# Side-chain swaps in a minibinder against a Bacillales site-specific integrase

The target, a site-specific integrase from Bacillales, possibly a single domain: MIILLAATCGLRRGEAIALRWEDVNFQDKTIHIRQSYTRGEKGHIFQEPKTKAGIRVIALPQITVNALKKQRVLQAEDKLAADPAYKDLGLVTQTKNGSPVNPYYFESCWLDMLRKSGLPKIRFHDLRHTHASLLLQQNVHPKVVSERLGHSSVGITLDRYSHTYGVDYGAAQEMDIVLG

The starting 65-residue minibinder: PSPKFLRRVKKVQKKIKKMLKKYKKGMKIVKRLRKEGKFREATILYAKLLNEIQIVVNELWNVLH

The two are predicted to dock like this:
């Protein structure tokens, strides 16, 4: 589930780990990003985003909605199997005991799976960059992409994905549309 | 590890081998598109290849955890 959330919604690893069922709206097909599982002084803790832009609502593609429904069923089975040892934190991407996934273990396991499988070396954060690049290449407005990623300004999005935009290509294309 | 677990791992590994062949062929096309100056098309194809890789790695993650 963590991998799918990064690839289809552009979530940071800590945001995907911290997502709760109370943050999922199945009727609206949205998720509300309002916490991350990040390193504090004495280990990993749940924290609110550092900026208001990090608090955001993301529309879900249908593939992600379907995967969330399946995850909810599987977790109900895991909760029954682990009772009374189950810790119900209401997390979407929990371990079998209800605990948050350790971010360093996840990253190490991700890289090891790629290496042992002979797959190319892809950083987990590259899934978020790929998501943003695909949206920009589909002519999604940079402001919309910026808001989806939780960037405090559109300039951050443009700076990180500048190879996706030519200096004049977007502006020239818009003038062709207007002038006809 | 159970025989059921080992069969699930082997099934996912088969998908990974198939995806690796697709990735190798796709990267030849990406490199050709870049040489031809078709950078937008090359970037779109590369992003699609990475997205397909994440699908099979996600299946492996789900089998292991």
């Amino acid at each position: 589930m963590i991998i799918l959330l990064a690839a289809t919604c552009g979530l940071r690893r800590g945001e995907a780990i911290a997502l709760r069922w109370e943050d999922v709206n199945f009727q609206d097909k949205t998720i509300h990003i309002r916490q991350s599982y990040t390193r504090g002084e004495k280990g990993h803790i749940f924290q609110e985003p550092k900026t208001k832009a990090g608090i955001r609502v993301i529309a879900l593609p249908q593939i992600t909605v379907n995967a969330l429904k399946k995850q909810r069923v599987l977790q109900a089975e895991d909760k029954l199997a682990a009772d009374p040892a189950y810790k119900d934190l209401g997390l979407v991407t929990q371990t079998k005991n209800g605990s948050p996934v350790n971010p360093y273990y996840f990253e190490s396991c991700w890289l090891d799976m790629l290496r042992k499988s002979g797959l190319p070396k892809i950083r987990f954060h590259d899934l978020r960059h790929t998501h943003a690049s695909l949206l920009l290449q589909q002519n999604v407005h940079p402001k919309v992409v910026s808001e989806r990623l939780g960037h405090s300004s559109v300039g951050i999005t443009l700076d990180r994905y500048s190879h996706t935009y030519g200096v004049d290509y977007g502006a020239a294309q818009e003038m062709d549309i207007v002038l006809g | 590890p159970s025989p059921k677990f080992l069969r699930r791992v082997k099934k996912v590994q088969k998908k990974i081998k198939k995806m690796l062949k697709k990735y190798k062929k796709g990267m030849k096309i990406v490199k050709r598109l870049r040489k031809e100056g078709k950078f937008r098309e090359a970037t779109i194809l590369y992003a699609k290849l990475l997205n397909e890789i994440q699908i099979v790695v996600n299946e492996l993650w789900n089998v292991l955890h």

The site was largely helical and hydrophobic. The binder's first helix lay against target residues Ser117 to Pro120, mostly loop, while its second ran from the target's Gln137 and Leu134 past Ile122 to Trp110, Met113 and Phe106. Structures and binding changes alike were computed, not measured in the lab.

Each design made one or two swaps in the incumbent, the best binder so far, and was compared with it.

## Design 1: threonine 43 to serine

Introduced into the second helix, threonine 43 to serine was a predicted setback for binding. Thr43 had no steady target partner, and the serine variant could not be placed reliably, so contacts did not explain the loss. The starting binder remained the incumbent.

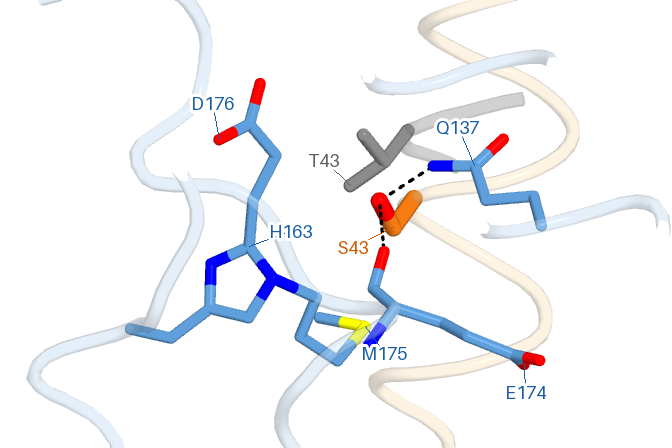
Threonine 43 (gray) to serine (orange), with target residues including Gln137, His163 and Met175 in blue. These views use one predicted model apiece and draw its polar contacts as dashes; only those that persist from model to model count as bonds in the text.

## Design 2: leucine 20 to arginine

Carrying leucine 20 to arginine, the binder was expected to attach more firmly. Leu20, in the first helix, had rested against the target's Gly118 and Leu119. Arginine kept both contacts and added a hydrogen bond to the target backbone at Ser117. Its aliphatic stem probably stood in for leucine while its polar tip reached an available carbonyl. This became the incumbent.

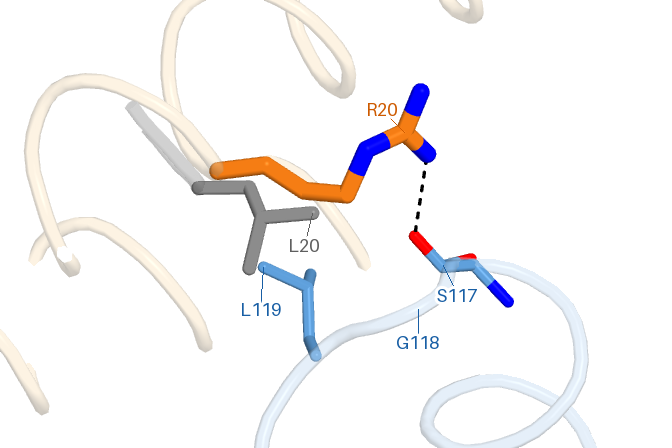
Leucine 20 to arginine, with target Ser117, Gly118 and Leu119.

## Design 3: arginine 20 to glycine, leucine 50 to valine

With arginine 20 to glycine and leucine 50 to valine, predicted affinity sank below the incumbent's. Gly20 lost the hydrogen bond and only grazed the target's Leu119, whereas Val50, midway along the second helix, still met target Ile122 and Thr130. That made glycine the likelier cause, though the pair could not prove it. Neither was kept.

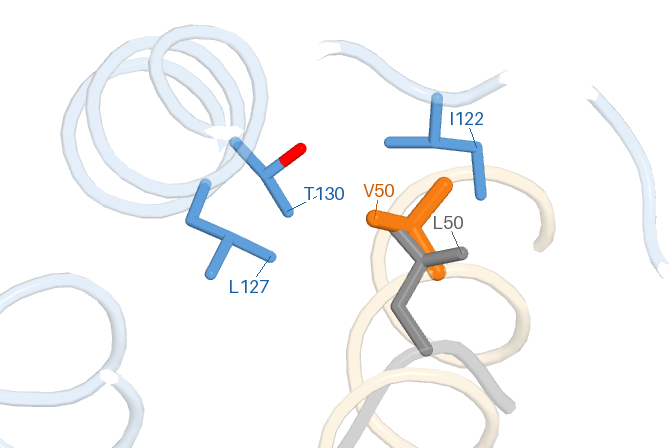
Leucine 50 to valine, with target Ile122, Leu127 and Thr130.

## Design 4: arginine 40 to glutamate

Computed affinity following arginine 40 to glutamate turned out lower. Arg40, early in the second helix, had leaned on the target's Gln137 and hydrogen-bonded to its backbone; Glu40 merely brushed target Tyr165. A carboxylate cannot donate that bond, and negative charge may be unwelcome near a backbone carbonyl. Arginine stayed.

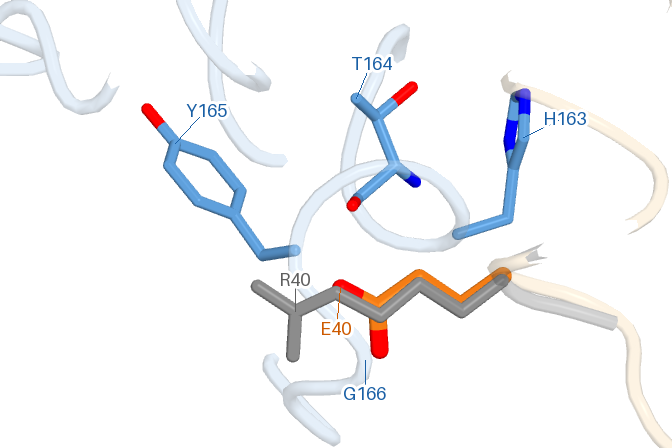
Arginine 40 to glutamate, the old binder overlaid on the new pose, with target His163 to Gly166.

## Design 5: valine 57 to methionine

In the valine 57 to methionine variant, modelled recognition of the target was far better. From the second helix, both side chains touched the target's Trp110, Met113 and Leu114, so the larger one presumably filled this hydrophobic patch more completely. The pose also shifted, taking the binder's Arg40 toward target Thr164, so the gain may not have been purely local. This became the incumbent.

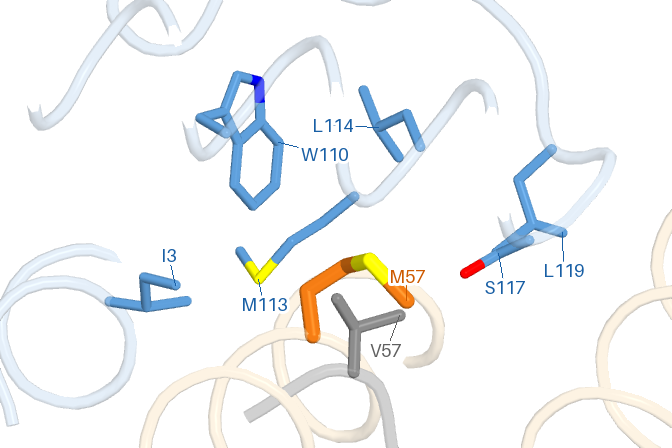
Valine 57 to methionine, with target residues including Trp110, Met113 and Leu114.

## Design 6: asparagine 51 to isoleucine, glutamine 54 to alanine

Introduced together, asparagine 51 to isoleucine and glutamine 54 to alanine were a predicted improvement. Position 51 traded the target's Leu134 for Thr130, while position 54 kept target Leu127 and let go of Ala7. The binder's Arg40 returned to target Gln137. Removing two mid-helix amides from a mostly apolar interface may have lowered the cost of shedding water, but neither swap could be credited alone. Both were carried forward.

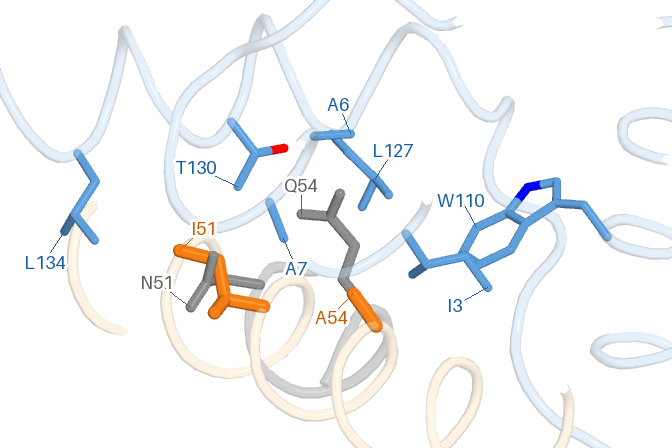
Asparagine 51 to isoleucine and glutamine 54 to alanine, with target residues including Ala7, Leu127, Thr130 and Leu134.

## Design 7: arginine 20 to methionine, isoleucine 51 to alanine

Carrying arginine 20 to methionine and isoleucine 51 to alanine, the binder was expected to hold less firmly. Met20 covered the target's Gly118 and Leu119 but lacked the bond to Ser117. Ala51 scarcely reached target Thr130, which the binder's Leu50 also lost. Either swap could have been responsible, and both were dropped.

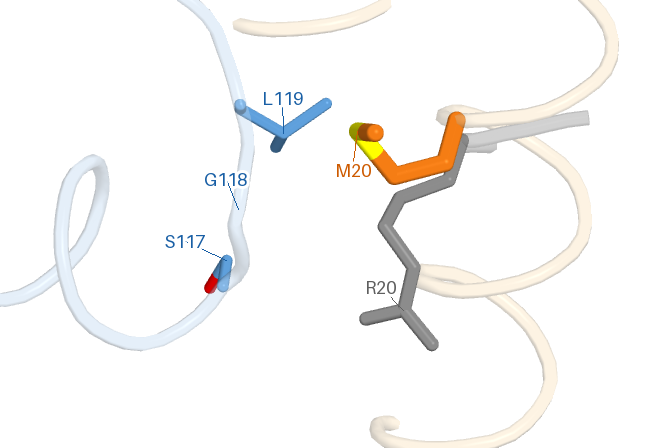
Arginine 20 to methionine, with target Ser117, Gly118 and Leu119.

## Design 8: arginine 40 to histidine, asparagine 58 to leucine

With arginine 40 to histidine and asparagine 58 to leucine, predicted affinity fell far below the incumbent's. His40 still hydrogen-bonded to target Gln137. Asn58, late in the second helix, had bonded to the target's Met1 backbone and touched its Ile3; leucine met only its Leu4. Binder residues 44, 51 and 54 also lost contacts. Losing a polar anchor may have loosened the helix, though histidine could not be excluded. The incumbent stood.

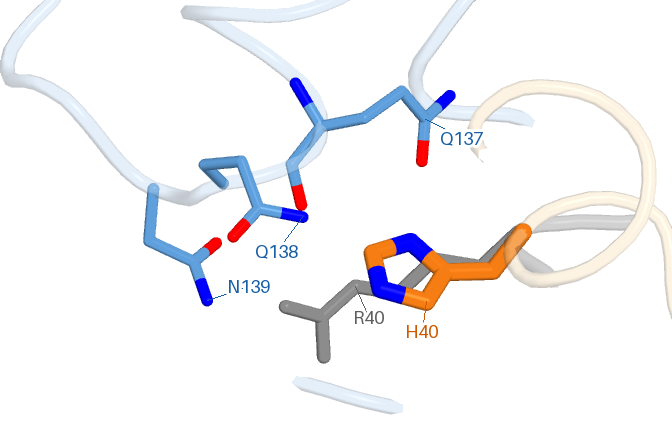
Arginine 40 to histidine, with target Gln137, Gln138 and Asn139.

## Design 9: isoleucine 44 to leucine, asparagine 62 to tryptophan

Computed affinity following isoleucine 44 to leucine and asparagine 62 to tryptophan was essentially unchanged. Leu44 largely withdrew from the target's Leu134 and Gln137. Near the binder's C-terminus, Asn62 had only skimmed target Met1, whereas tryptophan lay against target Ala67, Lys70 and Leu74 and hydrogen-bonded to Gln71. Gain and loss may have cancelled, or both mattered little. Neither swap was kept.

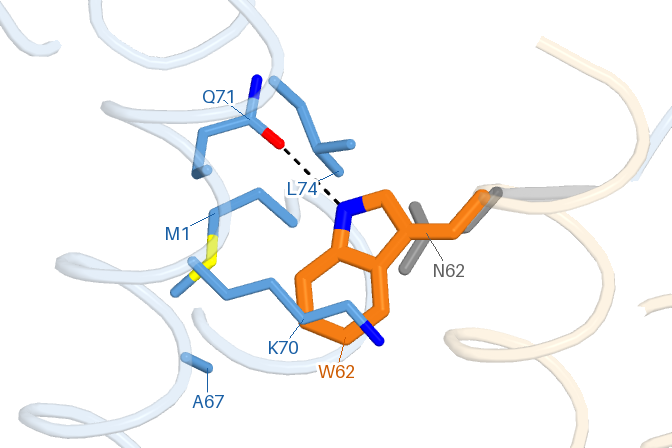
Asparagine 62 to tryptophan, with target Met1, Ala67, Lys70, Gln71 and Leu74.

## Design 10: arginine 40 to methionine, isoleucine 53 to serine

With arginine 40 to methionine and isoleucine 53 to serine, modelled recognition was poorer. Met40 lost the bond to target Gln137. Ile53, in the second helix, had nestled among the target's Leu119, Pro120 and Ile122, an apolar loop surface that small, polar serine hardly reached. Both losses could have contributed, and the incumbent stayed.

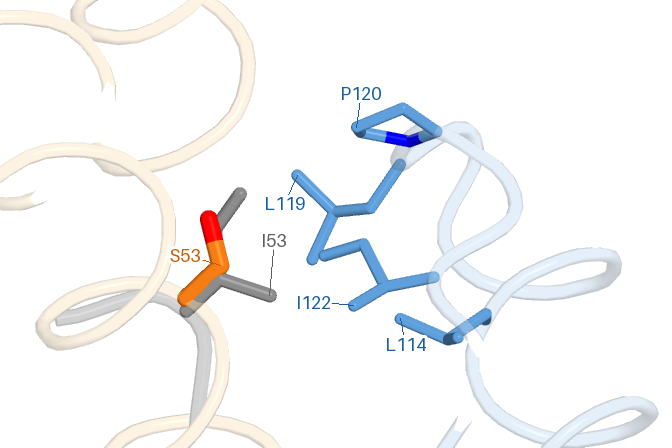
Isoleucine 53 to serine, with target Leu114, Leu119, Pro120 and Ile122.

## Design 11: arginine 40 to glycine, leucine 50 to tyrosine

Introduced together, arginine 40 to glycine and leucine 50 to tyrosine were about neutral for predicted binding. Gly40 gave up nearly all contact with target Gln137, and Tyr50 kept target Ile122 but not Thr130. The arginine's hydrogen bond therefore seemed dispensable, unless tyrosine compensated in a way the contacts did not show. Neither was adopted.

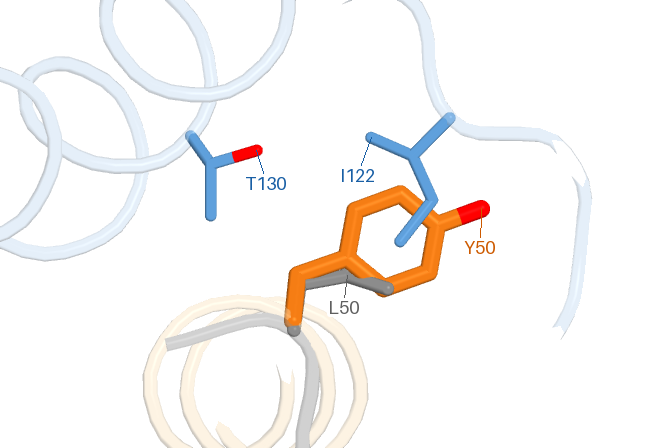
Leucine 50 to tyrosine, with target Ile122 and Thr130.

## Design 12: methionine 57 to isoleucine

Carrying methionine 57 to isoleucine, the binder was expected to attach about as firmly. Both residues contacted the target's Trp110, Met113, Leu114 and Leu119. Isoleucine is branched like valine but one carbon larger, suggesting that hydrophobic bulk mattered more than methionine's sulfur or flexibility. Methionine stayed.

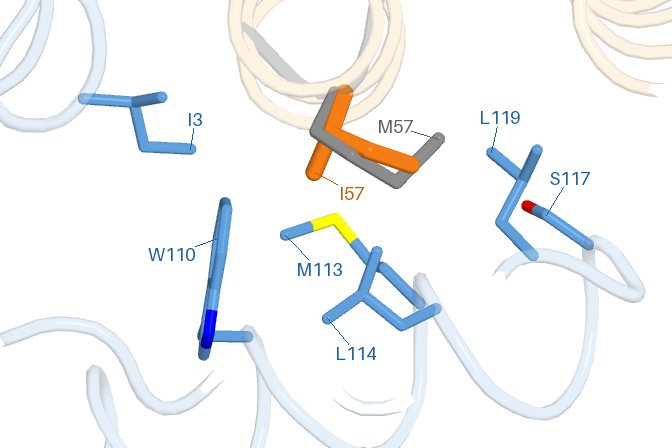
Methionine 57 to isoleucine, with target residues including Trp110, Met113, Leu114 and Leu119.

## Design 13: leucine 50 to lysine

The leucine 50 to lysine variant's predicted affinity stayed roughly level with the incumbent's. Lysine preserved the contacts with target Ile122 and Thr130 and added a hydrogen bond to the latter. Its methylenes probably replaced leucine's surface, while the bond may only have repaid the cost of partly burying a charge. Leucine was retained.

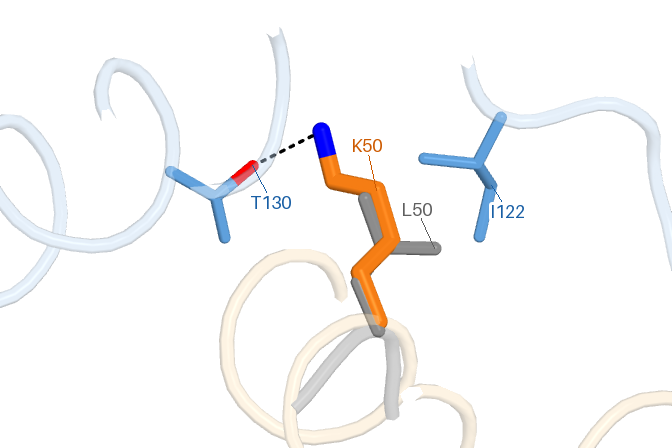
Leucine 50 to lysine, with target Ile122 and Thr130.

## Design 14: arginine 20 to tyrosine, isoleucine 53 to serine

Computed affinity following arginine 20 to tyrosine and isoleucine 53 to serine came out lower. Tyr20 kept only target Gly118, without the backbone hydrogen bond, and Ser53 kept only target Leu119. Both swaps thinned the contact with the same loop, which plausibly explained the loss without singling out either. Both were discarded.

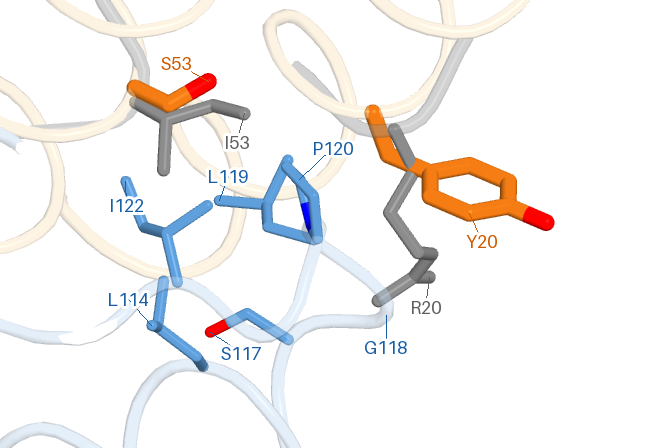
Arginine 20 to tyrosine and isoleucine 53 to serine, with target residues including Ser117 to Pro120 and Ile122.

## Design 15: asparagine 58 to aspartate

In the asparagine 58 to aspartate variant, modelled recognition was intact, about matching the incumbent's. The similarly shaped aspartate kept the bond to the target's Met1 backbone and the contact with its Ile3. It also touched target Leu4 and bonded to its backbone, without evident benefit. Either small polar residue seemed to suit this spot, and asparagine stayed.

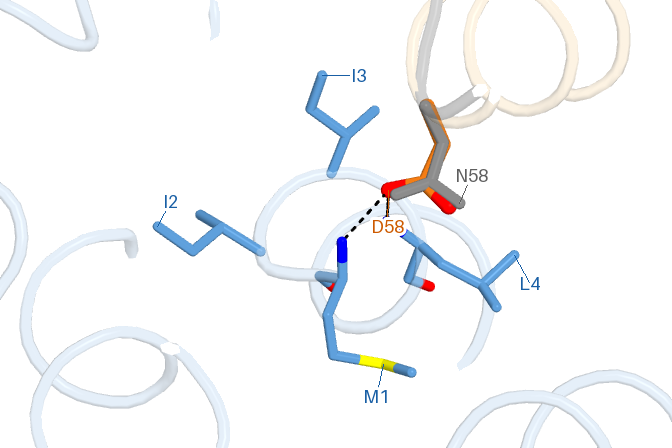
Asparagine 58 to aspartate, with target Met1 to Leu4.

## The final binder and what the target wants

Design 6 was the best overall, with predicted binding far better than the start's. It carried leucine 20 to arginine, asparagine 51 to isoleucine, glutamine 54 to alanine and valine 57 to methionine.

Its sequence: PSPKFLRRVKKVQKKIKKMRKKYKKGMKIVKRLRKEGKFREATILYAKLLIEIAIVMNELWNVLH

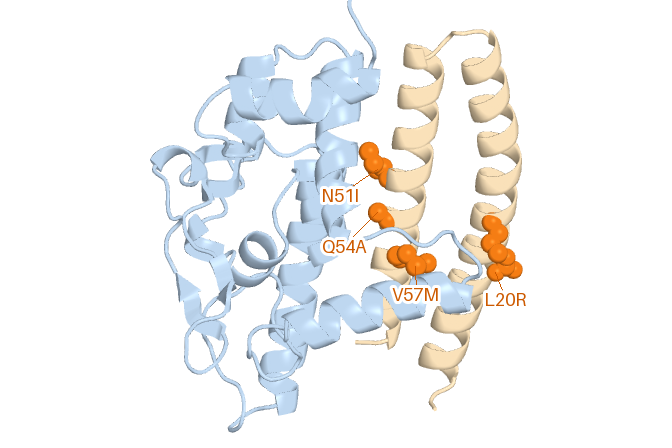
The final complex, target pale blue and binder pale orange, with side chains that differ from the start as orange spheres.

In this confidently modelled interface, the predictions favored a hydrophobic center with polar anchors around it. Binder position 57 did best with methionine or isoleucine against the target's Trp110, Met113 and Leu114. Paired swaps supported apolar residues at binder positions 51, 53 and 54, while position 50 tolerated lysine and, in a pair, tyrosine. The binder's Leu60, Trp61 and Leu64 covered target Met113 but were never varied.

At the edges, the predictions favored side chains that hydrogen-bond to the target backbone: arginine at binder position 20, and asparagine or aspartate at 58. They argued against glutamate at 40, serine at 43 and valine at 57 and, less certainly because these came in pairs, serine at 53 and leucine at 58. Extra contacts alone did not reliably raise predicted affinity.